A nanobody against a RelE/ParE family toxin

The target is a type II toxin-antitoxin system RelE/ParE family toxin from Fastidiosibacteraceae.

Target sequence: MRNYKIKKFASESKHISDADLKETLNYFASLDDLGKQRYSLGGSLYKLKVATDNKGKSGSSRTIIVFSDGVVCYWVHCFKKNEKENFTKRELVDFKKLSSILLSLSDSDVQTLIADKKLFEVI

Starting nanobody, numbered sequentially along the chain: QVQLVETGGGLVQPGGSLRLSCAASGFNFRLAIPGWARQVPGKGLEWVSYIILGGLTDYQDSVKGRFTISRDNAKSTVYLQMNSLKPEDTAVYYCATSDDLFGGLGGMDSWGQGTQVTVSS

Co-folded model of the target and the binder:
Amino acid sequence: MRNYKIKKFASESKHISDADLKETLNYFASLDDLGKQRYSLGGSLYKLKVATDNKGKSGSSRTIIVFSDGVVCYWVHCFKKNEKENFTKRELVDFKKLSSILLSLSDSDVQTLIADKKLFEVI
Amino acid sequence: QVQLVETGGGLVQPGGSLRLSCAASGFNFRLAIPGWARQVPGKGLEWVSYIILGGLTDYQDSVKGRFTISRDNAKSTVYLQMNSLKPEDTAVYYCATSDDLFGGLGGMDSWGQGTQVTVSS
């Protein structure tokens, strides 16, 4: 399964290793449909917790992903648990628009965006 | 260099229709977000519509159901079909685009020179 992060997520997630992202995604992807649905925001969007080793602070980062099972994951937003309880209706609309964009990208589009440093592979 | 060239403006009676075109060059049109904004006399600049990769569209509430945005990636062109025009639609219409596919509406980077639409009886 292809695994990417957009530039904004990369900037927000400097405290999270690619290994921690992969571990979280592997666990999520192993869940059955009912298990995955518990994390759903609708429209291929999911909210996942990523445990972090954050010296001087206890916490985990919450992330938003665009996920197509067996195909691709895009990491699109990272925030701390205590920074945001709920997304506004407008914010959710914006994430759903982003989901539509990302799921419409061809393999060639992805390579172009990687070359332009707008998208990064999670290794 | 980015170029955006609007055509199709003019004078039309209330209830009439116009189709605006914007020919784009100098950037990767497929991976951009083209759209339309308008400068309404006395109200300033306001967005009208945009269209993203995959065909999803959004519209200002005052034009929903009357205006239709579309794009032709092969021709690097975005269109605005304006139906049931009203005097309050009188404005200079600008084609605009963002090369930040993930940055949302607030990041329009390039603008055309505009085309006048006048709706008057």

All structures and binding effects described here are predicted by computation, not measured in a laboratory.

The first candidate, Y50W/D58I, is predicted to bind far more weakly than the starting nanobody. In the parent sequence, both CDR2 residues engage the target's helical K97: Y50 donates or accepts a hydrogen bond, and D58 forms a salt bridge, also pairing with target R90. Isoleucine removes that charge and tryptophan adds bulk, but the candidate has no reliable pose to show which matters.

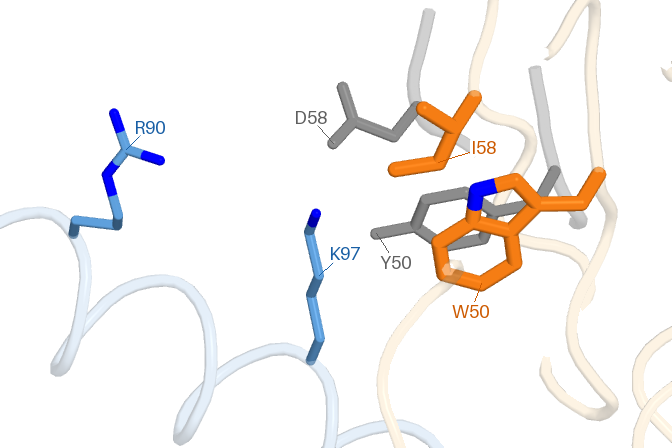
D58I and Y50W beside target R90 and K97, with old side chains gray, new ones orange and target residues blue. Throughout, dashed lines are the polar contacts of just the one model drawn; the text goes by what most predictions agree on, which may be fewer bonds.

L56E/F102I also ranks far worse and cannot be placed with confidence. The binder's L56 originally lies against target K97, while its F102, in CDR3, fills a largely hydrophobic patch formed by target I6, L98, L102, K118 and L119. Isoleucine, branched close to the backbone, may fit there poorly, though the added charge at position 56 could equally be responsible.

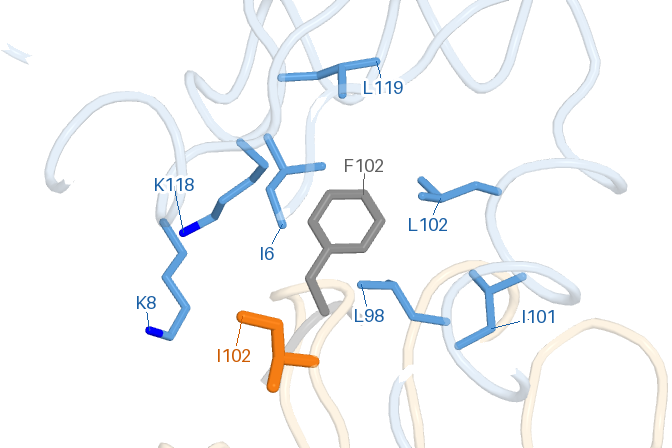
F102I with target I6, L98, L102, K118 and L119.

With Y50L/G54N/L101H/L105E, predicted affinity is again much lower, and the binding mode is uncertain. The candidate gives up Y50's hydrogen bond and puts polar histidine where the binder's L101 meets target I101. Binder G54 and L105 only graze target S104 and R90, respectively, in the parent sequence. No single edit can be blamed.

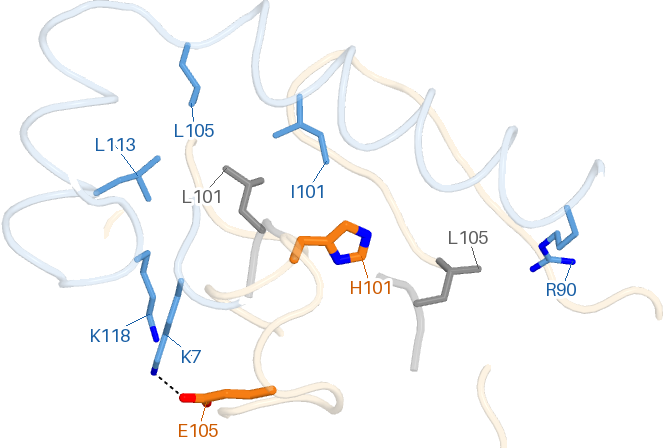
L101H and L105E with target R90, I101 and L113.

F102Y/L105I comes out far behind in the prediction, also without a dependable pose. Since binder L105 is peripheral, suspicion falls on the tyrosine, whose hydroxyl could be costly to bury in the hydrophobic patch. The starting nanobody remains the parent sequence.

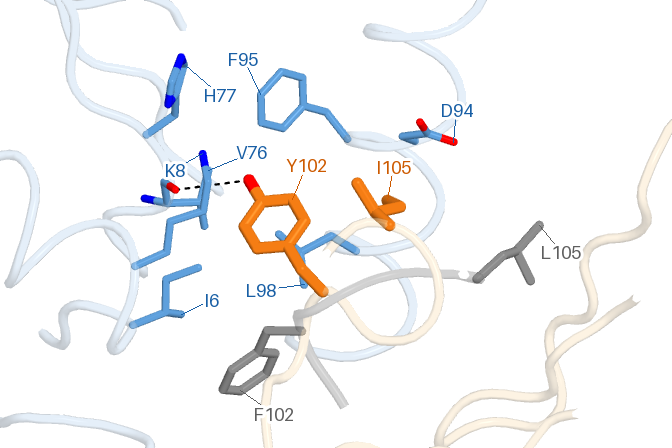
F102Y and L105I with target I6, D94, F95 and L98.

A32S/P34L/I52Y/G54N ranks better and becomes the parent sequence. In CDR2, N54 turns a glancing contact into a hydrogen bond with target S100 and rests against I101. Y52 keeps the old isoleucine's contact with I101 but leaves K97. In CDR1, S32 only brushes target K118, and L34 makes no lasting contact.

The pose shifts as well. Binder L53 moves from target S104 to I101, and D99 pairs with target K7, while Y50 loses its hydrogen bond and D58 approaches the like-charged target D94. A closer fit around S100 and I101 plausibly outweighs these costs.

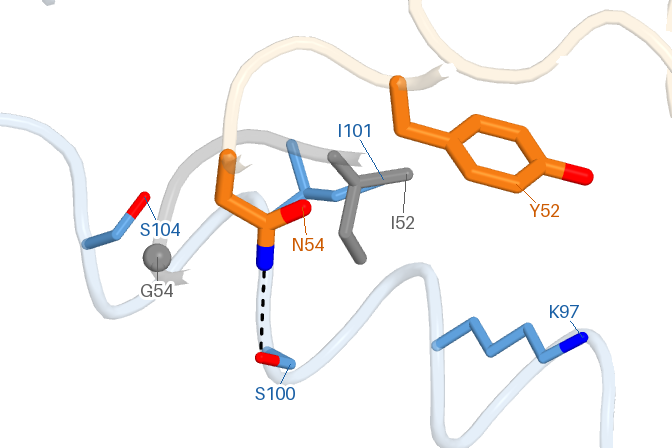
I52Y and G54N with target K97, S100, I101 and S104.

Predicted affinity is higher again for L101P/F102L/G104I, and these CDR3 edits are carried forward. After the previous shift, F102 lay against target D94 and L98. With the pose moving once more, the new leucine reaches target I6, L102, L113 and L119, while I104 covers K97 and L98, which glycine did not steadily touch. P101 preserves its predecessor's contact with target L113. Binder D100 meets K118, binder L105 meets D94, and the salt bridge to K7 disappears. The likely benefit is that aliphatic side chains together cover more of the hydrophobic surface.

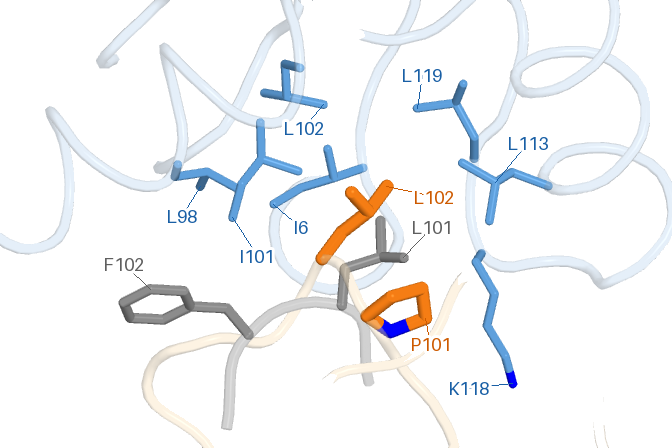
F102L and L101P with target I6, L102, L113 and L119, the old binder laid onto the new pose.

L53S/D100H is predicted to bind more weakly than its parent sequence. Serine scarcely reaches target I101, which L53 covered, whereas H100 still lies against K118. CDR3 contacts also rearrange, with the binder's L102 leaving target L113. Lost hydrophobic cover at position 53 is a reasonable explanation, although the histidine may contribute.

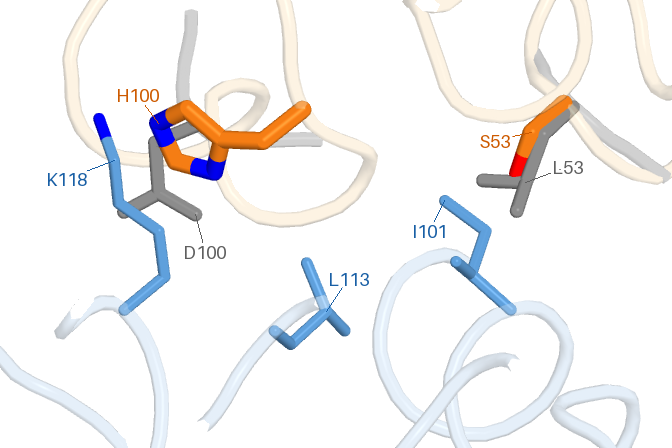
D100H and L53S with target I101, L113 and K118, the old binder laid onto the new pose.

R30H/D58V/D99Q/L102M likewise ranks worse. Methionine keeps the leucine's contacts and adds target L98 and K118, and position 99 remains marginal. However, H30 and V58 abandon the salt bridges to target D109 and K97. Broader hydrophobic contact apparently does not make up for those charge pairs.

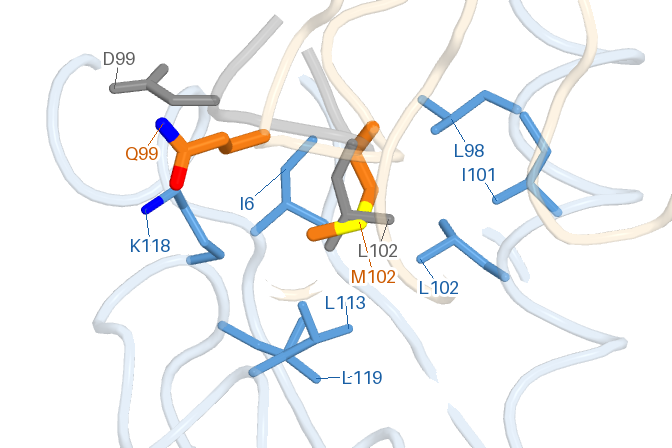
L102M and D99Q with target I6, L98, L102, L113, K118 and L119.

For N54K/D100Q, predicted affinity is far lower. N54 hydrogen-bonds to both the side chain and the backbone of target S100, but the longer lysine loses these bonds and settles against S104. Q100 moves from target K118 to K7, and binder L56 slips off K97. Both short side chains seem better matched to their partners, and the parent sequence stays.

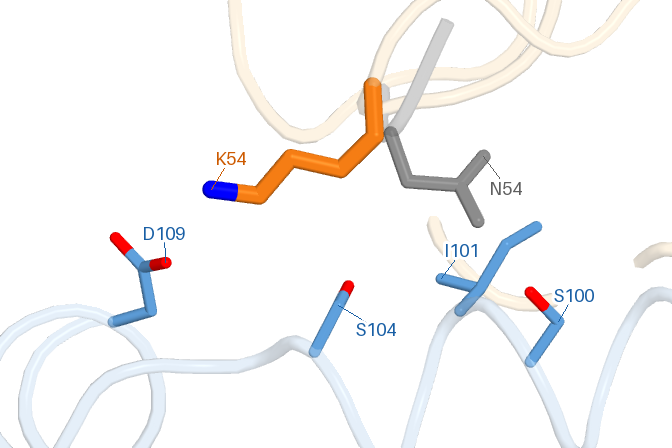
N54K with target S100, I101, S104 and D109.

D100N/L105G comes out ahead in the prediction and is adopted. Asparagine, about the size of aspartate, stays against target K118, and the neighboring binder D99 now forms a salt bridge with that lysine. Glycine removes a leucine that lay against the acidic target D94, while binder I104 loses touch with K97. The gain may come from the new charge pair, from removing a poorly matched leucine, or both.

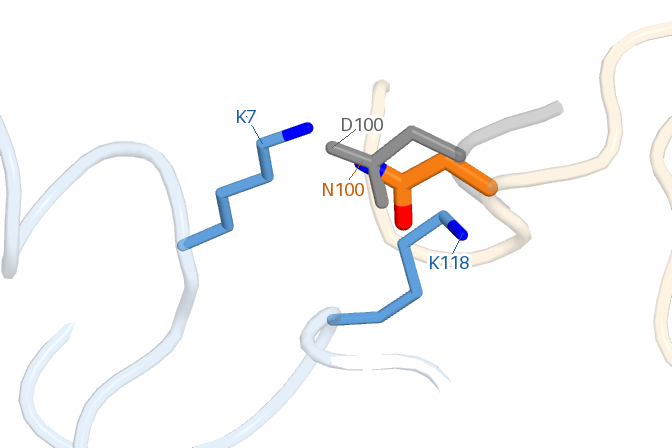
D100N with target K7 and K118.

R30W/L31E/T57Y ranks far worse, with no trustworthy pose. In the parent sequence, R30 pairs with target D109, L31 lies against D109 and T112, and T57 only grazes K97. Replacing the arginine and placing glutamate beside D109 would turn attraction into repulsion, a likely cause, though the added aromatic bulk may also interfere.

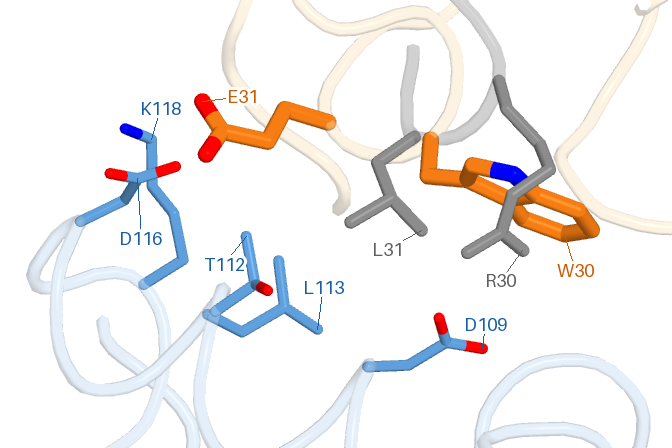
L31E and R30W with target D109, T112 and L113, the variant laid onto the earlier design's pose.

D58E/D99E leaves predicted affinity about the same and is not retained. E58 keeps the salt bridge with target K97 but comes close to the acidic D94, while E99 loses the bridge to K118. That bridge therefore appears dispensable, at least in this combination.

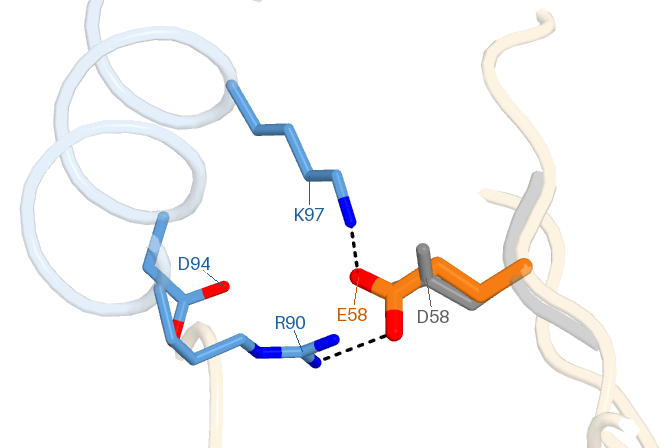
D58E with target R90, D94 and K97.

R30K/D58E/D99N/N100L is predicted to bind much more weakly. E58 behaves as it did in the previous candidate, which points to the other edits. K30, though still positive, fails to keep the bridge to target D109, suggesting that arginine's reach and geometry matter. N99 loses the bridge to K118, although L100 still touches that residue. Binder P101 and L102 also lose their contacts with target L113 and L98, respectively.

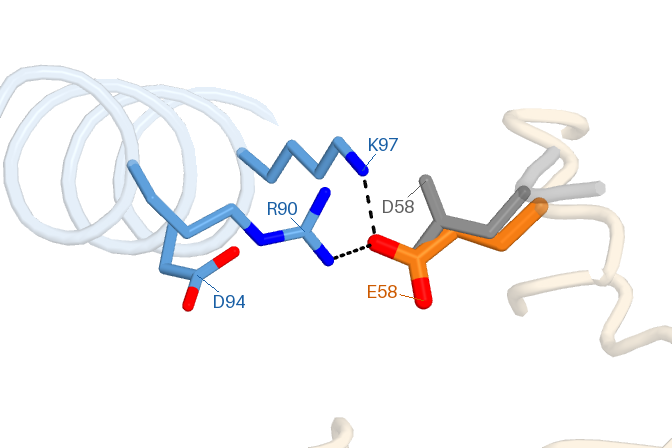
D58E with target R90, D94 and K97.

L53F/N100Q falls far behind in the prediction. Phenylalanine keeps the leucine's contacts with target I101 and L105 and adds S104, so lost contact at position 53 is not the explanation. As before, Q100 leaves K118 for K7, which now also pairs with binder D99. Glutamine may be too long here, although an ill-fitting ring at position 53 cannot be excluded.

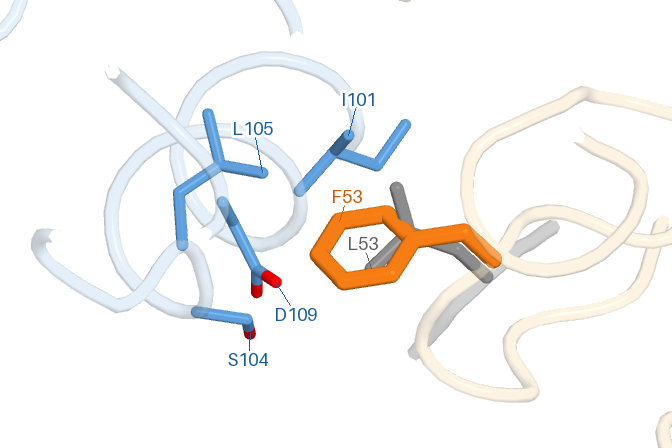
L53F with target I101, S104, L105 and D109.

I33T/S98N is predicted to bind more tightly and becomes the parent sequence. Neither position touches the target steadily, before or after. Elsewhere, binder N54 regains its hydrogen bond to the backbone of target S100, I104 returns to K97, and binder L102 trades target L98 for L119. The edits may act by adjusting the binder's loops, but the contacts do not establish this.

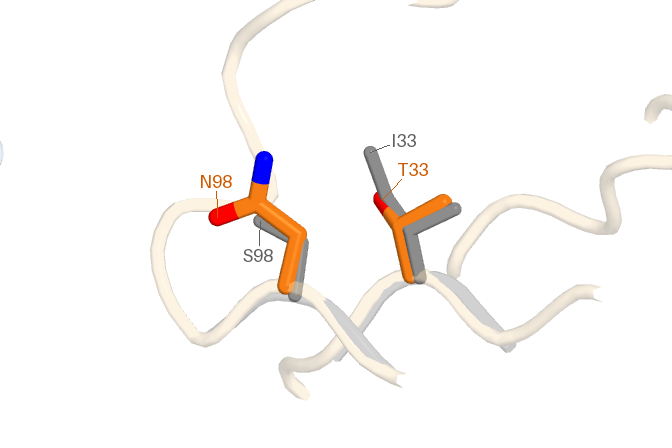
I33T and S98N, with no target residue close enough to be drawn.

L31I/Y52S ranks far worse. Isoleucine only skims target D109 and T112, where leucine sat firmly. Serine still meets I101 but offers much less surface than tyrosine. Binder T57 also loses a backbone hydrogen bond to K97, and binder L102 and I104 leave target L119 and K97, respectively. New contacts, including a salt bridge from D58 to target R90, evidently do not compensate.

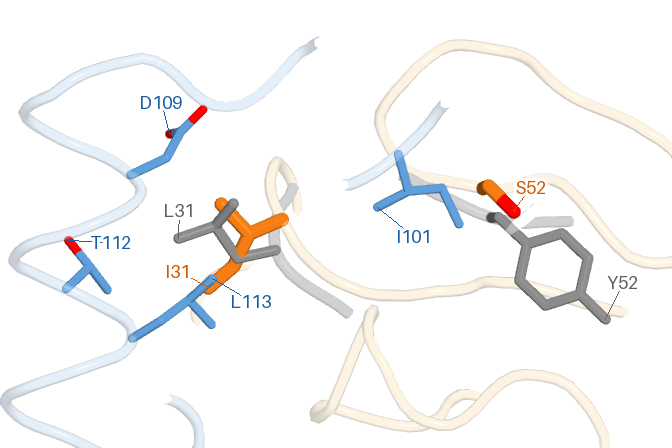
L31I and Y52S with target I101, D109, T112 and L113.

The best design overall is the candidate that introduced I33T/S98N. It has a confidently modelled interface and ranks far better than the start in the prediction, carrying A32S/I33T/P34L/I52Y/G54N/S98N/D100N/L101P/F102L/G104I/L105G.

Final sequence: QVQLVETGGGLVQPGGSLRLSCAASGFNFRLSTLGWARQVPGKGLEWVSYIYLNGLTDYQDSVKGRFTISRDNAKSTVYLQMNSLKPEDTAVYYCATNDNPLGIGGGMDSWGQGTQVTVSS

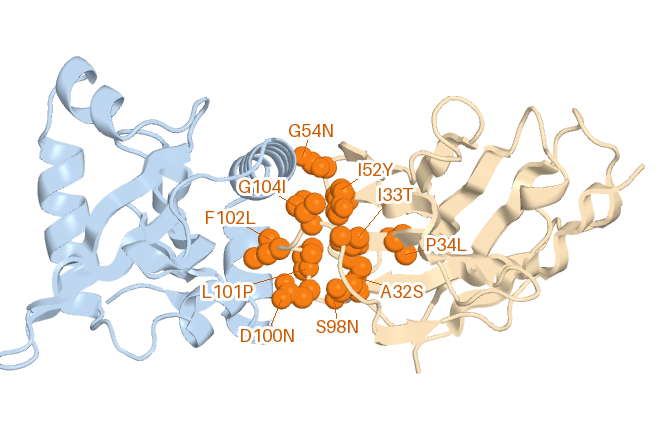
The final complex, with the target pale blue, the binder pale orange and side chains that differ from the start as orange spheres.

The predictions favor a binder that covers this target's hydrophobic surface and pairs with the polar residues around it. In CDR3, leucine at 102 meets target I6, L102, L113 and L119, supported by proline at 101 and isoleucine at 104. Compact asparagine at 100 and aspartate at 99 suit target K118. In CDR2, tyrosine at 52 and leucine at 53 cover target I101, asparagine at 54 hydrogen-bonds to S100, and an acidic residue at 58 pairs with K97. In CDR1, arginine at 30 and leucine at 31 hold the region around target D109.

Because the edits came in groups, the cautions are inferences. The predictions disfavor losing the charge pairs at 30 and 58, placing an acid at 31, shrinking 52 or 53 to serine, lengthening 54 or 100, and putting isoleucine or tyrosine at 102.